# Designing a minibinder for an ArsR family regulator

The target is an ArsR family transcriptional regulator from Nitrososphaerota.

Target sequence: MLLQANAVFERMQENILSDEITRLFKEKDFIELNECWLLINHRETMKRILRCYGDQVKREILTTVSETPMTISKIIEKTGFPTSTIYREVDELVADGLLFRSGYSKSAKKTAVKLMALIQNMKVEIDGNHISVLVKTNNAYNDVFGI

Starting binder: MSRRRDNGWIVFTDEEFVLALARLVARFREYKAEVLATSDDPELARREIDAAAEYFQLLAQLMDASREPPQQ

All structures and effects on binding here are computed rather than measured, and reflect how a structure prediction model judges the interface.

## Trial 1: Y55H and D64E

Both changes sit in the binder's second helix. Tyr55 lies against target Phe100, Leu118, Ala140 and Tyr141 and hydrogen-bonds to the Asn138 backbone, while binder Asp64 touches target Leu2 and Ala5. The result is a large predicted loss, so the starting design remains the current lead.

His55 finds hydrogen bonds to target Gly97 and Tyr141 but no longer reaches Asn138 or Ala140, and Glu64 bonds to the target's Ala5 backbone. The smaller, more polar ring probably suits this largely hydrophobic pocket less well, though either change could contribute.

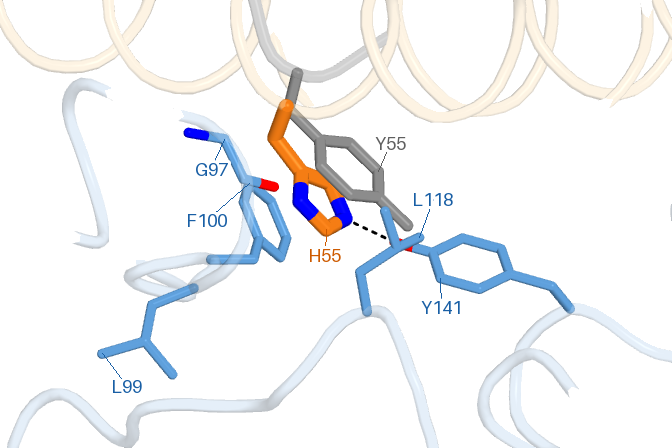
Y55H with the old binder overlaid on the new pose, showing the old side chain in gray, the new in orange, and target Gly97, Phe100, Leu118 and Tyr141 in blue. Throughout, dashed lines are the polar contacts of just the one model drawn; the text counts only contacts that most of the models share.

## Trial 2: Y55S and Q61L

Binder Tyr55 now gives up its ring altogether, and Gln61, which hydrogen-bonds to target Asn6, becomes leucine. The variant ranks lower than the current lead.

Ser55 retains target Phe100 and Tyr141 but loses the rest of the pocket, and Leu61 trades the hydrogen bond for contact with target Leu2 and Ala5. Both replacements at position 55 miss Asn138 and Ala140, which suggests that tyrosine's reach matters.

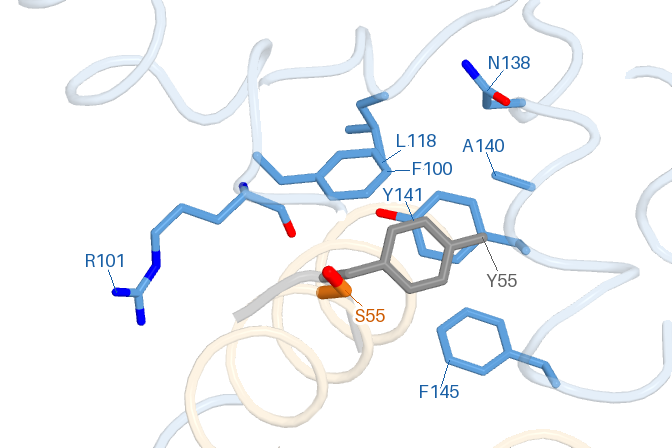
Y55S among target Phe100, Leu118, Asn138, Ala140 and Tyr141.

## Trial 3: D14P and R29V

In the binder's first helix, Asp14 has no consistent partner on the target, while Arg29 hydrogen-bonds to the backbone of target Asn15. Predicted affinity falls sharply.

The variant cannot be placed reliably on the target, so contacts offer no explanation. Proline restricts the backbone, and valine is a weak helix former that cannot replace arginine's hydrogen bond; either might be responsible.

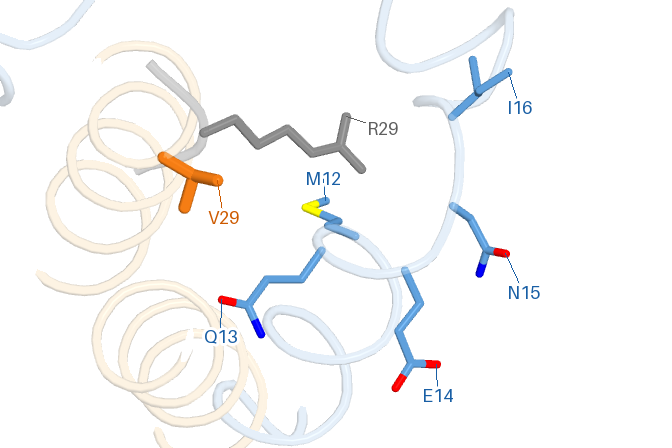
R29V, with the variant overlaid on the earlier pose, beside target Met12, Gln13 and Asn15.

## Trial 4: W9Y and F12L

These positions lie in the binder's N-terminal loop, where Trp9 rests on target Trp37, Leu39 and Leu134, and Phe12 on target Leu38. The ranking is essentially unchanged, and neither change is kept.

Tyr9 holds the same partners, so a smaller aromatic ring appears adequate on this patch. Leu12 only grazes target Leu33, at no evident cost in this combination.

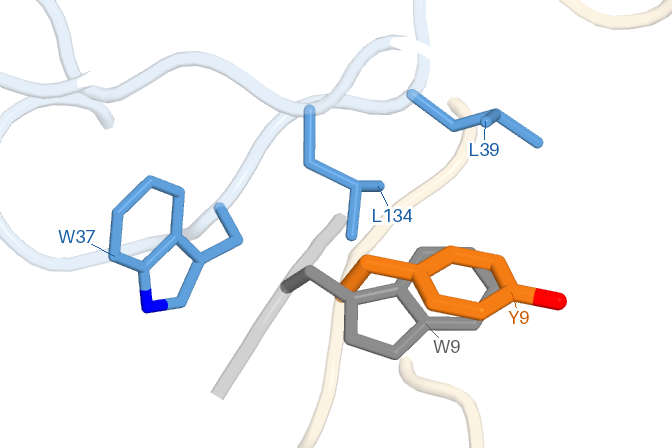
W9Y against target Trp37, Leu39 and Leu134.

## Trial 5: F12L and L44V

F12L again removes the ring beside target Leu38, this time alongside a shortening of Leu44, which touches target Tyr104 from the binder's second helix. Together they give a predicted loss.

Neither new residue keeps a stable contact with the target. Since F12L is tolerated in trial 4, valine's failure to reach Tyr104 is the likelier cause, although L44V is not tested alone.

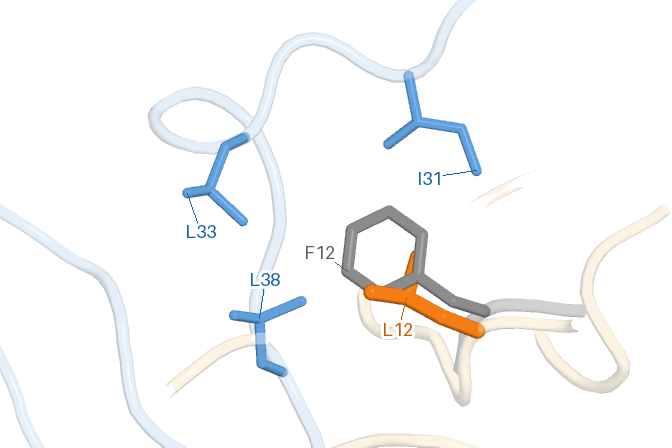
F12L near target Ile31, Leu33 and Leu38.

## Trial 6: R27W and L58A

Arg27, in the binder's first helix, lies against target Val144 and Phe145 and hydrogen-bonds to the Val144 backbone. Leu58, in the second, covers target Gly97, Phe100 and Leu118. This pair ranks lower.

Trp27 contacts target Asn142 and Phe145 without the hydrogen bond, and Ala58 reaches only target Leu118. A methyl group plausibly leaves the hydrophobic patch underfilled, though the bulky tryptophan may also cost something.

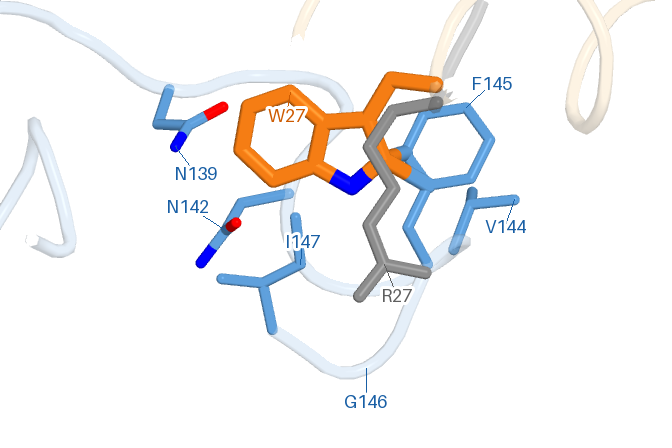
R27W beside target Asn142, Val144 and Phe145.

## Trial 7: R27K and R47L

Binder Arg27, the partner of target Val144 and Phe145, keeps its charge as lysine. Arg47, which leans on target Tyr104 from the second helix, becomes leucine. Predicted affinity rises, and this design becomes the current lead.

Lys27 now touches target Ile147, so the old backbone hydrogen bond appears dispensable. Leu47 stays on target Tyr104. Leucine may cover that ring with less cost in shedding water than arginine, but the gain belongs to the pair.

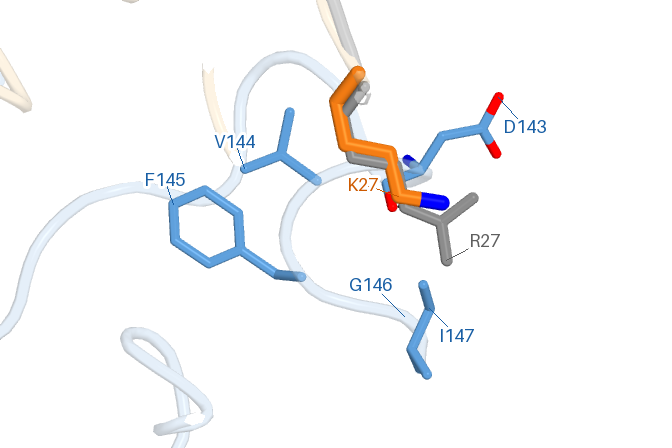
R27K near target Val144, Phe145 and Ile147.

## Trial 8: L24F and R29V

In the current lead's first helix, Leu24 only brushes target Phe9, and Arg29 hydrogen-bonds to the backbone of target Met12 and Gln13. Changing both brings a predicted loss.

Phe24 reaches target Leu33, Phe145 and Ile147, whereas Val29 has no lasting contact. Both variants carrying R29V fare poorly, consistent with a need for arginine's long reach to the target backbone.

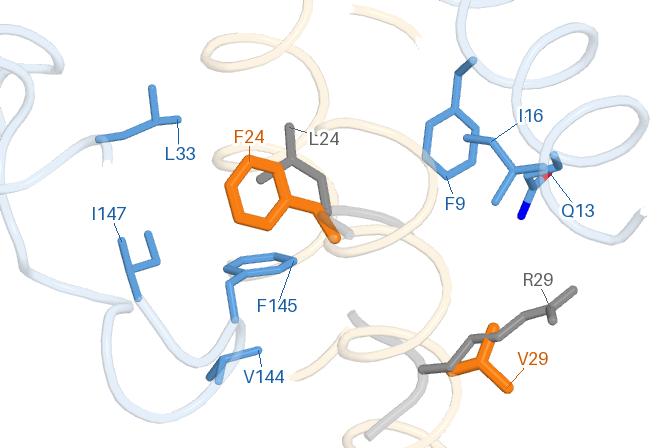
L24F and R29V with target Phe9, Gln13, Leu33, Phe145 and Ile147.

## Trial 9: L24W and P69L

Binder Leu24 has just its glancing contact with target Phe9, and Pro69, in the binder's tail, is similarly loose against target Asn41. The variant ranks below the current lead.

Trp24 meets target Leu33 and Ile147, while Leu69 remains marginal. As with Phe24, binder Tyr31 loses its contact with target Tyr141. A large ring at position 24 may therefore gain its contacts by disturbing the helix's other packing.

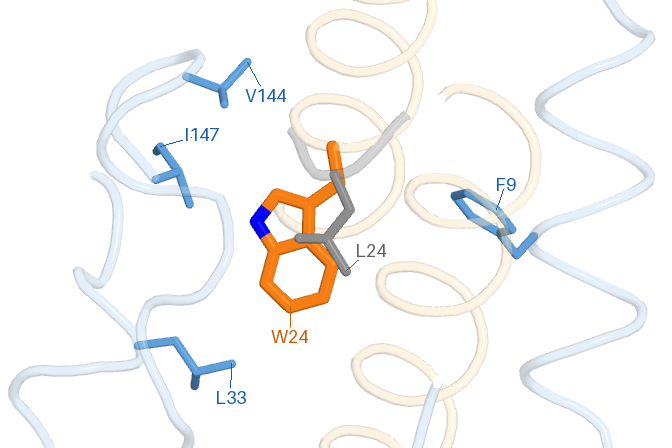
L24W among target Phe9, Leu33, Val144 and Ile147.

## Trial 10: E16L and L58A

Glu16, early in the binder's first helix, has no regular target partner; binder Leu58 still covers target Gly97, Phe100 and Leu118. Predicted affinity falls.

Leu16 skims target Phe30 and Ile31. Ala58 keeps only target Phe100, which binder Tyr55 now loses. A second loss involving L58A, with a different companion change, strengthens the inference that this patch needs leucine's bulk.

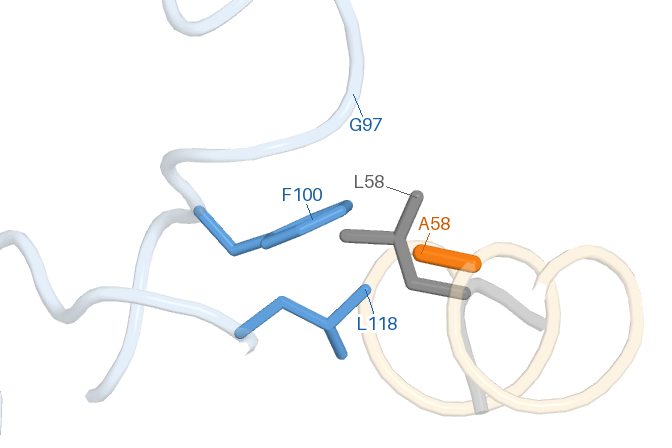
L58A facing target Gly97, Phe100 and Leu118.

## Trial 11: F56Y and M63V

On the binder's second helix, Phe56 sits against target Phe9 and Met63 against target Leu33. The outcome is a predicted gain, and both changes join the current lead.

Tyr56 and Val63 keep those same partners, so their own contacts do not explain it. Elsewhere, binder Ala22 gains target Met12, binder Leu24 gains target Leu33, and binder Ser66 hydrogen-bonds to the target's Leu39 backbone. The helices may be settling more snugly, through either change or both.

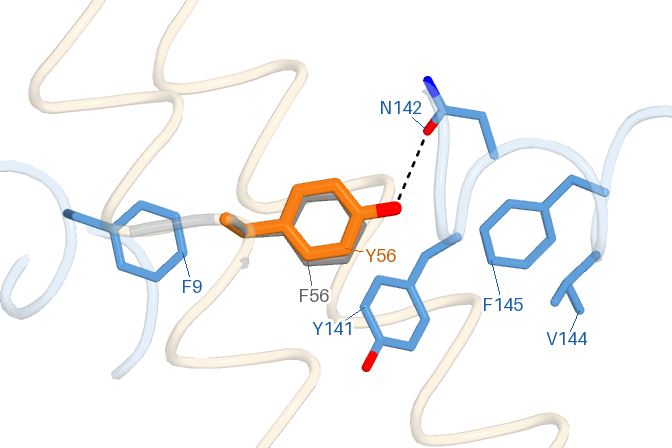
F56Y with target Phe9, Tyr141 and Phe145.

## Trial 12: E34R and E48R

Both changes reverse a charge on the binder. Glu34, in the first helix, lightly touches target Val144, and Glu48, in the second, grazes target Tyr104 and Tyr141. Predicted affinity holds about level, and the current lead stands.

Arg34 lies against target Phe145 while binder Tyr31 loses that contact, and Arg48 hardly meets target Tyr104. Charge seems to matter little at these peripheral positions, unless the two effects cancel.

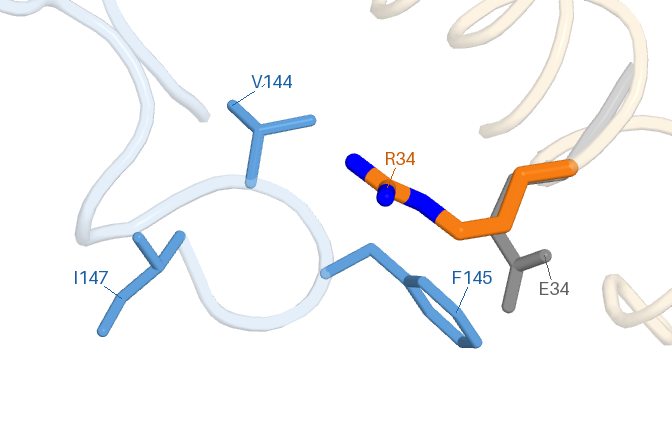
E34R beside target Val144, Phe145 and Ile147.

## Trial 13: F12Y and Q57E

In the current lead, loop residue Phe12 contacts target Leu33 and Leu38, and Gln57 rests on target Phe9 from the second helix. The new design ranks lower.

Tyr12 keeps only Leu38. Glu57 still touches Phe9 but puts a negative charge close to target Glu10, and nearby binder Gln61 loses its packing against target Asn6. Repulsion is a reasonable suspect, as is the new hydroxyl among leucines.

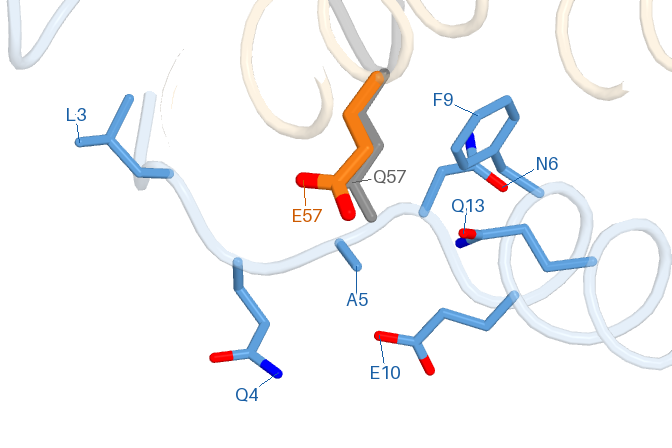
Q57E near target Asn6, Phe9 and Glu10.

## Trial 14: Q57K and R67S

Binder Gln57, on target Phe9, now takes a positive charge. In the binder's tail, Arg67, whose backbone hydrogen-bonds to target Asn41, becomes serine. The predicted loss is large.

Lys57 does form a salt bridge with target Glu10, but Ser67 loses hold of the target, and binder Ile10 loses its backbone hydrogen bond to target Leu39. The salt bridge apparently cannot make up for disrupted backbone pairing. Neither charge at position 57 comes with a gain, though neither is tested alone.

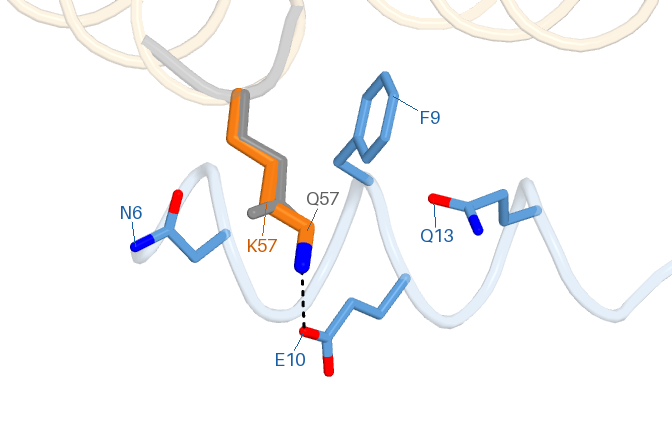
Q57K with target Asn6, Phe9, Glu10 and Gln13.

## Trial 15: A60M and S66I

Two small residues in the binder's second helix grow. Ala60 sits at the edge of contact with target Ala5 and Phe9, and Ser66 hydrogen-bonds to the backbone of target Leu39. The variant ranks far lower.

Met60 reaches Phe9, while Ile66 spreads over target Leu38, Leu39 and Ile40 and makes a backbone hydrogen bond to Asn41. However, serine's hydrogen bond is gone, binder Ile10 again loses its bond to Leu39, and binder Phe12 leaves Leu38. Isoleucine probably crowds the binder's N-terminal loop, which uses the same stretch of target.

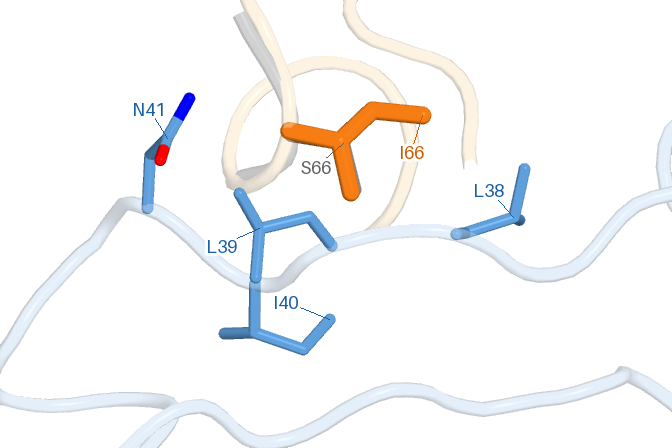
S66I along target Leu38, Leu39, Ile40 and Asn41.

## Trial 16: W9Y and Y56M

Binder Trp9 lies on target Trp37, Leu39 and Leu134, and binder Tyr56 on target Phe9. With both replaced, predicted affinity falls, and the current lead is retained.

Tyr9 and Met56 keep their partners, but the bond between binder Ile10 and target Leu39 disappears, as does a salt bridge from binder Lys27 to target Glu32. Because W9Y is tolerated in trial 4, losing the ring at position 56 is the likelier cause, although that comparison involves an earlier design.

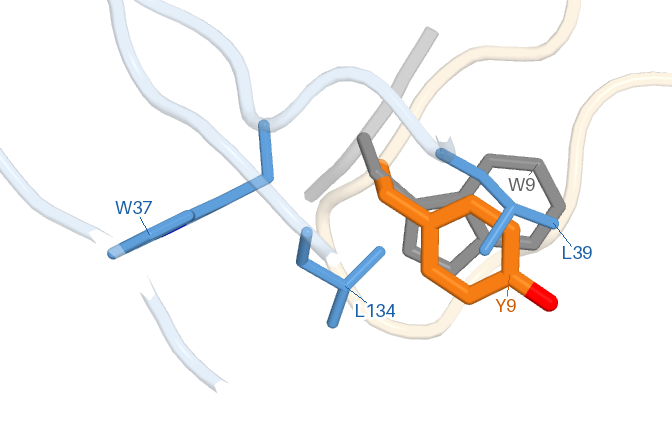
W9Y beside target Trp37, Leu39 and Leu134.

## The best design and what the target wants

The best design carries R27K, R47L, F56Y and M63V. It ranks higher than the start, and its interface is predicted with moderate confidence.

Final binder: MSRRRDNGWIVFTDEEFVLALARLVAKFREYKAEVLATSDDPELARLEIDAAAEYYQLLAQLVDASREPPQQ

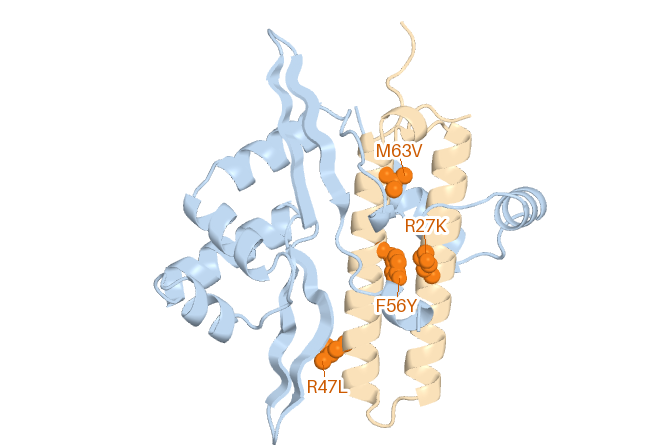
The whole final complex, with the target in pale blue, the binder in pale orange and the side chains that differ from the start as orange spheres.

The predictions favor well-fitted hydrophobic side chains along the binder's second helix: tyrosine at 55, reaching the target's Asn138 backbone, and leucine at 58, beside target Leu118. They also favor an aromatic ring at 56 against target Phe9 and leucines at 44 and 47 against target Tyr104, with valine sufficient at 63. On the first helix, they prefer leucine at 24, lysine at 27 and a long hydrogen-bond donor, arginine, at 29.

Along target residues 37 to 41, the favored arrangement has an aromatic at binder position 9, backbone pairing through Ile10 and Arg67, and a small polar residue at 66. Since every change is tested in a pair, these preferences are inferences. The predictions argue against shrinking binder positions 55 or 58, charging 57, and adding bulk at 24 or 66, where new contacts come at the expense of existing ones.